# A nanobody against an alphaproteobacterial NYN domain-containing protein

The nanobody covered a surface of the NYN domain-containing protein where helices met β-strands. This patch of the target offered hydrophobic and aromatic side chains among polar and charged ones. All structures and binding effects described here were computed, and none was measured.

Target sequence: MRDRLAVFIDGANLYASAKALGFQIDYSRLLEYFRTQGALVRALYYTGVQTDADNYTPLQRLIDYLAYNGYSVVTKPAKEFTAPDGQVRTKGNMDVDLAVDMMEMASGLDHIILMSGDGDFRPLVASVQRKGVRVTVISSRDVLADELRRQADAYVGIEDLRAVIGRG

Starting nanobody: QVQLQESGGGLVQPGGSLRLSCAASGSIFGLLEMGWYRQVPGKERELVATITVLGSTDFADSARGRFTISRGNAKNTVYLQMNNLKPEDTAVYYCWSKKASYGITETWGQGTQVTVSS

The two are predicted to dock like this:
């Protein structure tokens, strides 16, 4: 019997990482890669979306594609604000939404893949590990927090997946 | 760790065929690619063919057109079908795998002898 696997994707982190590495992700190939790694229960993609955009954006196009192609997409409005230093920044953090879903699903899983390098996820990873779930972190090496790498049971670099999940 | 179990080598006449098998076992999470290298005594190992876990293949020029590589239903088993064998194909054939887990790890089988002689 294959391990029951769920995948939790920090969408902004993944998009930025692939762009920085100079390739585009084929999300159909990414889903199939997950299927080679276990009995895939669910692949969840978390992203903030701009509510004040006038045009059908590349992000909205991706969200539509994912929703019809085997992913569960979770969105939250992202808003611009002016920080105290005068710079305009975007707020729309999905970390809590992801963490709640992961904690609720953990009892039905053997393995979790977290696609994010954000060290703020370390306590979440530790918590699901205490429930007996193995955790793999997938991120680019440049953004991977040391504390998250040390906590994970395994790590896979997005760089190493390029030949498997990249668009040709 | 991945462990590789090879089978299928042997003695064959020129023009003949052999099918090599390799099964990966143990910790296979992060497996990216499997394939075959070969080595003639006194020479370096050379690529023969590889296949990714999603089925993309690559071949050395000497193998292209005569050999095919495929995955088994379990995806952790690969086959090398070698047709129209020539004496220059005589070598020890090693199963090889590439896995990502805390960096890249390559794993090799113990090898199986293929001998093509008239």
């Amino acid at each position: 019997m294959r391990d029951r696997l769920a995948v939790f994707i920090d969408g902004a982190n993944l998009y930025a990482s692939a762009k920085a590495l100079g390739f585009q992700i084929d999300y159909s190939r990414l889903l199939e890669y997950f299927r080679t790694q276990g009995a895939l229960v669910r692949a969840l993609y978390y992203t903030g979306v701009q509510t004040d955009a006038d045009n059908y954006t590349p992000l909205q196009r991706l969200i539509d594609y994912l929703a019809y192609n085997g992913y569960s997409v979770v969105t939250k409005p992202a808003k611009e604000f002016t920080a105290p230093d005068g710079q305009v920044r975007t707020k729309g953090n999905m970390d809590v939404d992801l963490a709640v879903d992961m904690m609720e699903m953990a009892s039905g899983l053997d393995h979790i893949i977290l696609m994010s390098g954000d060290g703020d996820f370390r306590p979440l990873v530790a918590s699901v590990q205490r429930k007996g779930v193995r955790v793999t972190v997938i991120s680019s090496r440049d953004v991977l927090a040391d504390e998250l790498r040390r906590q994970a049971d395994a790590y896979v670099g997005i760089e190493d997946l390029r030949a498997v999940i990249g668009r040709g | 760790q991945v462990q590789l179990q090879e089978s299928g080598g042997g003695l064959v006449q020129p023009g003949g065929s052999l099918r090599l098998s390799c099964a990966a076992s143990g910790s296979i999470f992060g497996l990216l690619e499997m394939g075959w290298y070969r080595q003639v005594p006194g020479k370096e190992r050379e690529l023969v063919a590889t296949i990714t876990v999603l089925g993309s293949t690559d071949f050395a020029d000497s193998a292209r057109g005569r050999f095919t590589i495929s995955r088994g239903n379990a995806k952790n088993t690969v086959y090398l079908q070698m047709n129209n064998l020539k004496p220059e194909d005589t070598a020890v054939y090693y199963c090889w795998s590439k896995k990502a887990s805390y960096g890249i790890t390559e794993t090799w089988g113990q090898g199986t002898q293929v001998t093509v002689s008239s």

Residues are numbered sequentially along each chain. The binder's first complementarity-determining loop (CDR1) reached across the target's helices and strands, CDR2 lay along the helix bearing target Tyr33, and CDR3 met target Ala154, Tyr155 and Asp160. Each variant was made from the working design, the best at that point, and compared with it.

## 1. Ile104→Leu

Introducing Ile104→Leu in CDR3 was predicted to leave binding essentially intact. Both isomers rested against target Asp160, suggesting that this contact was indifferent to where the side chain branched. The substitution was not kept.

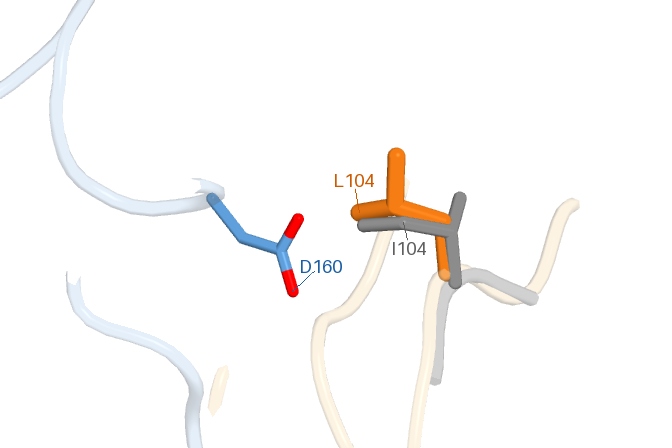
Ile104→Leu beside target Asp160, with the old side chain gray, the new one orange and the target blue. Here and below, any dashes link polar atoms that lie close in one sampled model; a bond that most other predictions lack is treated as absent in the text.

## 2. Tyr102→Gly

With Tyr102→Gly in CDR3, the modelled binder greatly underperformed the working design. The tyrosine had lain against target Ala154 and Tyr155, sharing a backbone hydrogen bond with the latter. The variant could not be placed reliably, perhaps because glycine removed the ring and loosened the loop. Tyrosine stayed.

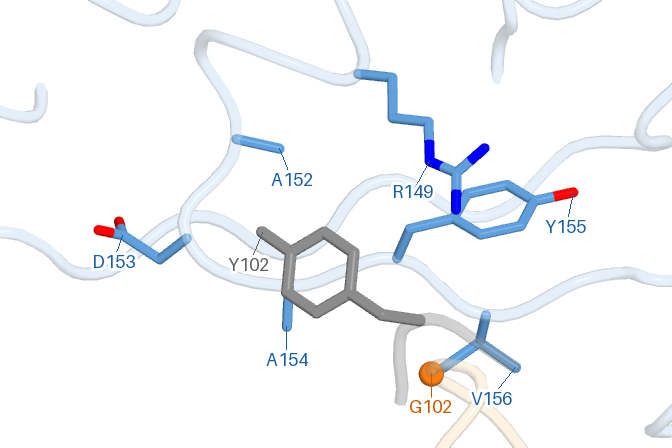
Tyr102→Gly, laid onto the earlier pose near target Ala154 and Tyr155.

## 3. Gly103→Gln

According to the prediction, the Gly103→Gln variant bound worse than the working design and was dropped. This CDR3 glycine had only grazed target Arg141, yet glutamine left the binding arrangement uncertain. The loop may have needed glycine's small size or backbone freedom.

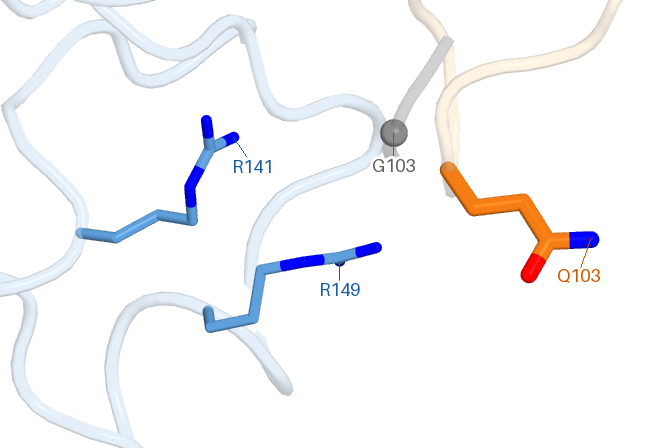
Gly103→Gln near target Arg141 and Arg149.

## 4. Leu32→Pro and Tyr102→Gly

With Leu32→Pro in CDR1 and Tyr102→Gly in CDR3, predicted binding ranked far below the working design's, and neither was kept. The leucine had contacted target Val164, but the variant yielded no dependable complex. Tyr102→Gly alone had already been very costly, so proline's effect remained unknown.

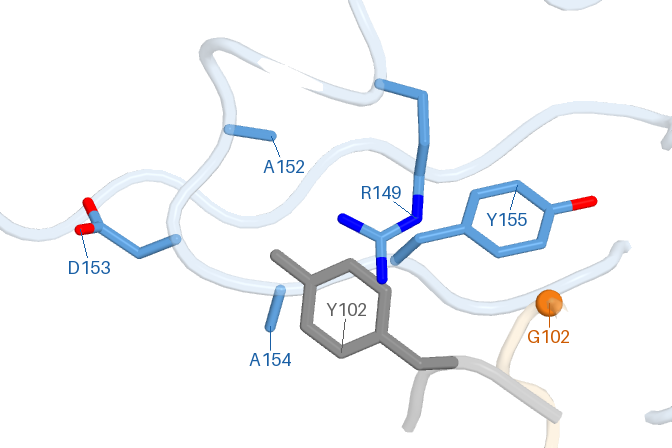
Tyr102→Gly near target Arg149, Ala154 and Tyr155.

## 5. Phe29→Leu

In the Phe29→Leu variant, computed recognition was about unchanged. The CDR1 ring had touched target Gln37, His111, Ile113, Thr136 and Val156, whereas leucine reached only His111 and Thr136. Meanwhile, CDR3 traded its backbone hydrogen bond with target Tyr155 for bonds to Gly157 and Asp160, possibly compensating. Phenylalanine was retained.

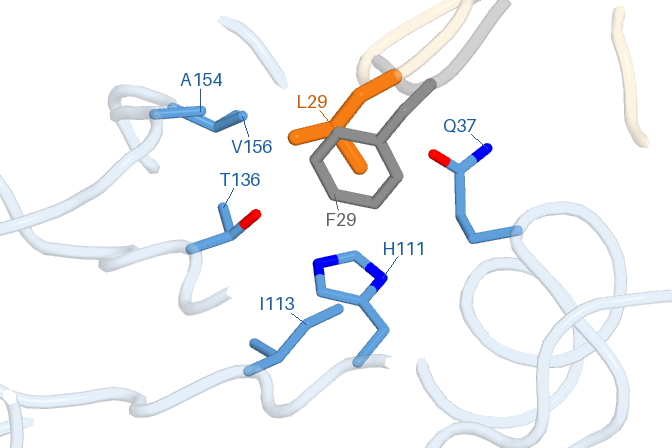
Phe29→Leu among target Gln37, His111, Ile113 and Thr136.

## 6. Ser101→Ile

Introducing Ser101→Ile in CDR3 raised predicted binding, and this variant became the working design. Serine had brushed target Tyr155, while isoleucine skimmed Ala154, Tyr155 and Val156. Binder Leu32 also gained contact with target Tyr33. Added hydrophobic surface may have helped, although such light contacts did not fully explain the gain.

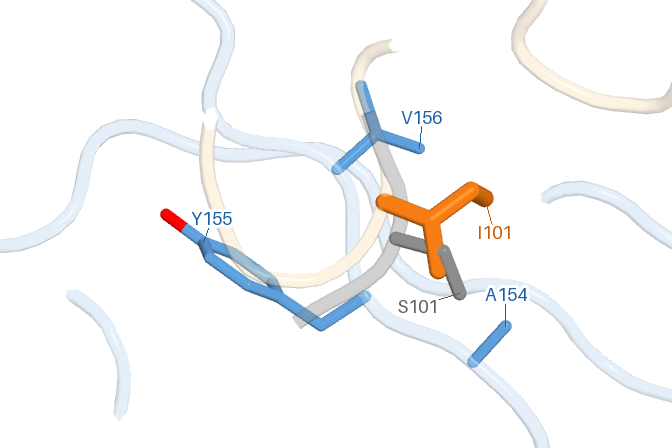
Ser101→Ile beside target Ala154, Tyr155 and Val156.

## 7. Gly30→Phe and Leu32→Phe

With Gly30→Phe and Leu32→Phe in CDR1, the modelled binder fell far short of the working design and was discarded. The glycine backbone had hydrogen-bonded to target Gln37, and the leucine had nestled against target Tyr33 and Val164. No clear binding mode remained. Either ring could have crowded the interface.

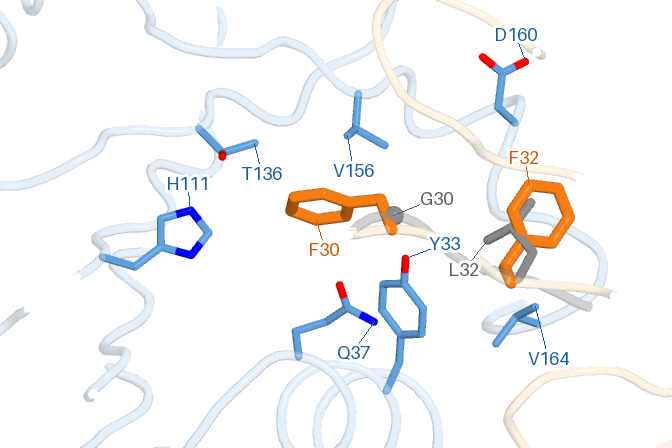
Gly30→Phe and Leu32→Phe near target Tyr33, Gln37 and Val164.

## 8. Leu32→Arg

The Leu32→Arg variant was predicted to bind far worse than the working design, and its position on the target was unresolved. Leucine's partners, target Tyr33 and Val164, formed a largely nonpolar patch that probably could not accommodate a long, charged side chain. Leucine stayed.

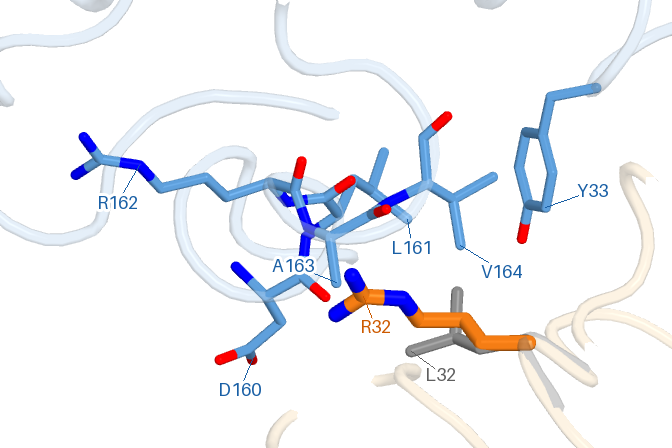
Leu32→Arg, laid onto the earlier pose near target Tyr33, Asp160 and Val164.

## 9. Phe29→Trp and Leu31→Tyr

With Phe29→Trp and Leu31→Tyr in CDR1, expected binding ranked far below the working design's. Tryptophan still met target Gln37 and His111 but lost Ile113 and Thr136, while the new tyrosine, like leucine, only grazed target Tyr33. Binder Leu32 and Val53 also lost their packing against that residue. The added bulk may have displaced the loops, though neither substitution could be blamed alone. Both were dropped.

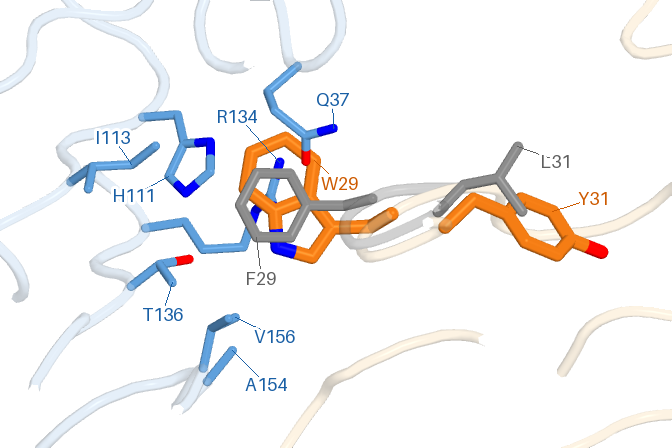
Phe29→Trp and Leu31→Tyr with target Gln37, His111, Ile113 and Thr136.

## 10. Gly30→Ser

In the Gly30→Ser variant, predicted recognition was much poorer, and no trustworthy complex emerged. Glycine's backbone hydrogen bond to target Gln37 may have required a close approach or a turn that even serine disturbed. Glycine was retained.

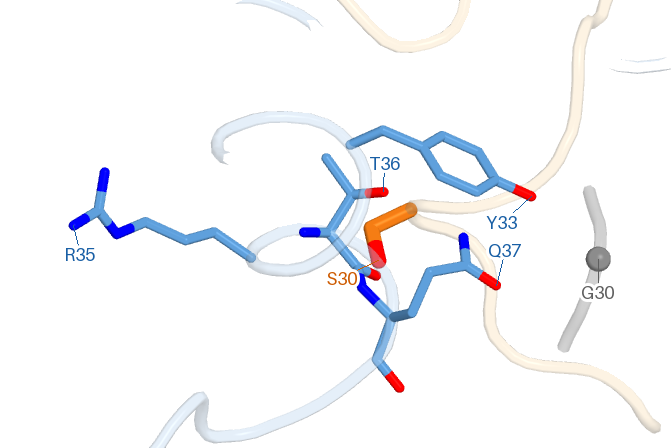
Gly30→Ser, laid onto the earlier pose near target Tyr33, Thr36 and Gln37.

## 11. Tyr102→Leu

Introducing Tyr102→Leu sharply lowered predicted binding, and it was not kept. In the working design, the tyrosine contacted target Arg149, Ala154 and Tyr155 and hydrogen-bonded to the backbones of Asp153 and Tyr155. The leucine variant had no well-defined placement, suggesting that hydrophobicity alone could not replace the flat ring and its hydroxyl.

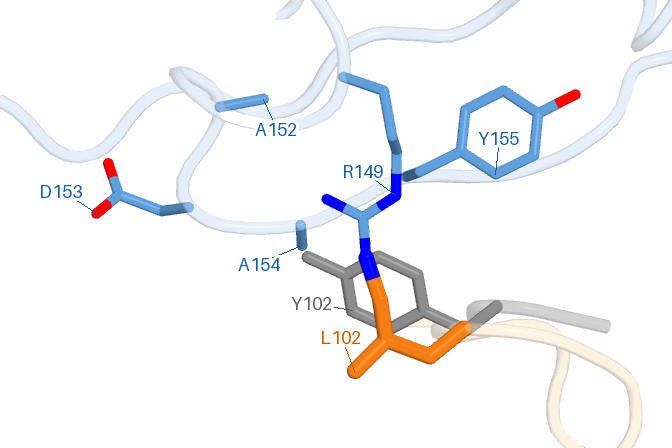
Tyr102→Leu near target Arg149, Asp153, Ala154 and Tyr155.

## 12. Leu32→Ile

With Leu32→Ile in CDR1, the modelled binder outperformed the working design and replaced it. Both isomers touched target Tyr33 and Val164, so the contacts did not explain the difference. Branching nearer the backbone may have fitted this nonpolar patch more snugly.

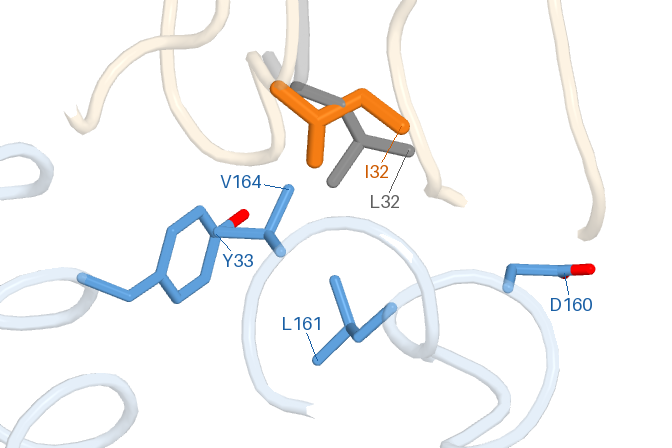
Leu32→Ile beside target Tyr33 and Val164.

## 13. Ile104→Leu

According to the prediction, the Ile104→Leu variant bound about as well as the new working design. Contact with target Asp160 persisted, and the backbone of binder Leu31 gained a hydrogen bond to target Tyr33 without evident benefit. Isoleucine remained.

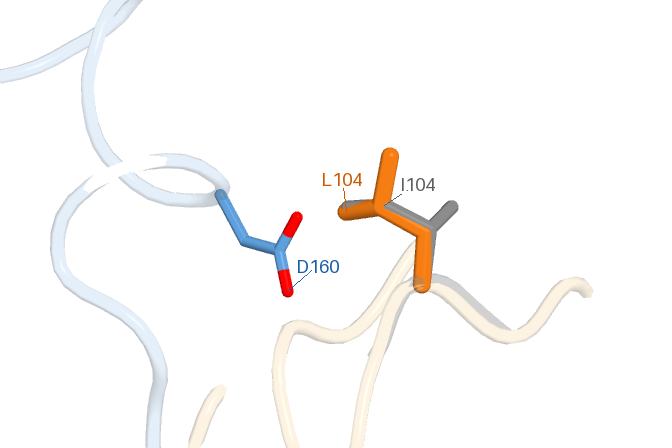
Ile104→Leu beside target Asp160.

## 14. Phe29→Trp and Val53→Tyr

With Phe29→Trp in CDR1 and Val53→Tyr in CDR2, computed binding ranked far below the working design's, and both were dropped. Tryptophan kept phenylalanine's partners and added target Val156. The new tyrosine retained valine's contact with target Tyr33 but lost Thr36. These modest changes neither explained so large a fall nor singled out either substitution.

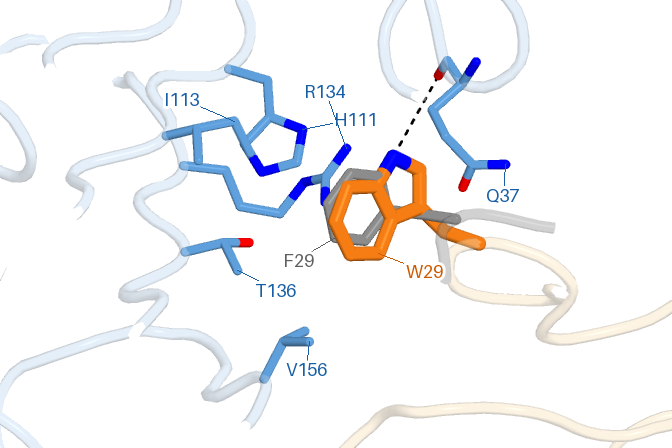
Phe29→Trp among target Gln37, His111, Ile113, Thr136 and Val156.

## 15. Ala100→His and Ile104→His

In the variant carrying Ala100→His and Ile104→His, modelled recognition was much poorer, and the binder's orientation became uncertain. Both original CDR3 residues had leaned on target Asp160. The polar rings may have fitted badly there, but their separate effects were unknown. Neither was kept.

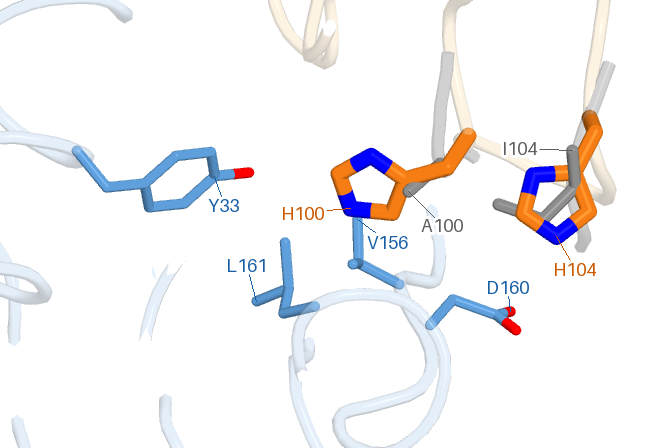
Ala100→His and Ile104→His near target Val156, Asp160 and Leu161.

## 16. Ser56→Asp and Ile104→Leu

Introducing Ser56→Asp in CDR2 and Ile104→Leu in CDR3 raised predicted binding, and both were carried forward. Serine had made no lasting contact, whereas aspartate formed a salt bridge with target Arg29. Leucine preserved the contact with target Asp160 and had been neutral alone in variant 13, so the new charge pair probably supplied the gain.

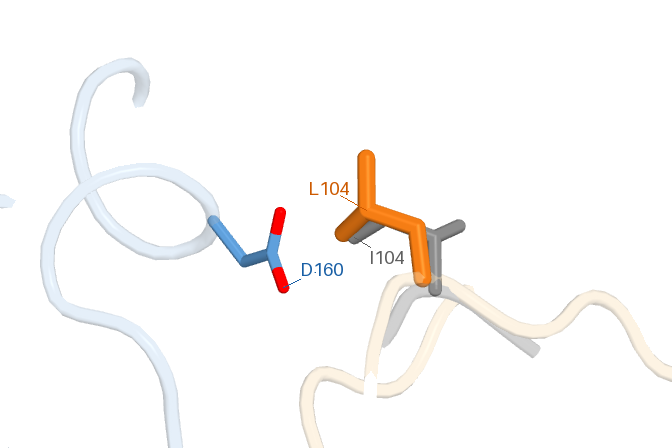
Ile104→Leu next to target Asp160.

## The final design and the target's preferences

The best design combined Leu32→Ile, Ser56→Asp, Ser101→Ile and Ile104→Leu. It was predicted to bind far better than the starting nanobody, through a confidently modelled interface.

Final nanobody: QVQLQESGGGLVQPGGSLRLSCAASGSIFGLIEMGWYRQVPGKERELVATITVLGDTDFADSARGRFTISRGNAKNTVYLQMNNLKPEDTAVYYCWSKKAIYGLTETWGQGTQVTVSS

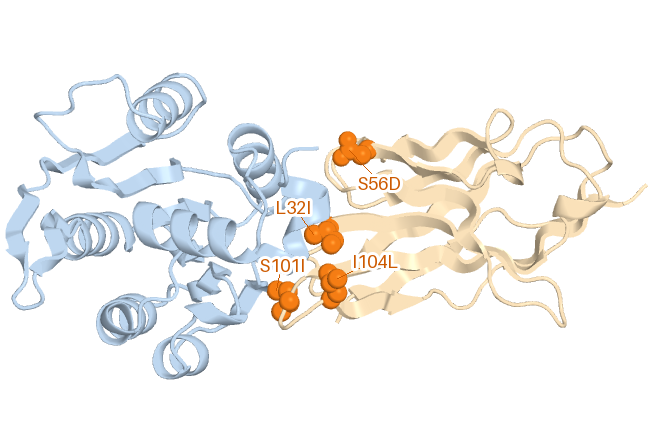
The final complex, with the target pale blue, the binder pale orange and the substituted side chains as orange spheres.

The predictions favored a binder resting on Gly30 beside target Gln37, an aliphatic residue at 32 (preferably isoleucine) against target Tyr33 and Val164, and Tyr102 along target Ala154 and Tyr155. They also preferred isoleucine at binder position 101, glycine at 103 and an aspartate at 56 facing target Arg29. Binder Val53 and Leu54 supplied further packing against the helices. Binder position 29 accepted phenylalanine or leucine, and 104 either leucine or isoleucine.

The predictions disfavored even a small side chain at binder position 30, arginine at 32, glycine or leucine at 102, and glutamine at 103. Every variant that added or enlarged aromatic rings, including those with Trp29, also fared badly, although these substitutions came only in pairs. Overall, the modelled surface favored compact nonpolar packing and a complementary charge, with the loop glycines and Tyr102 left in place.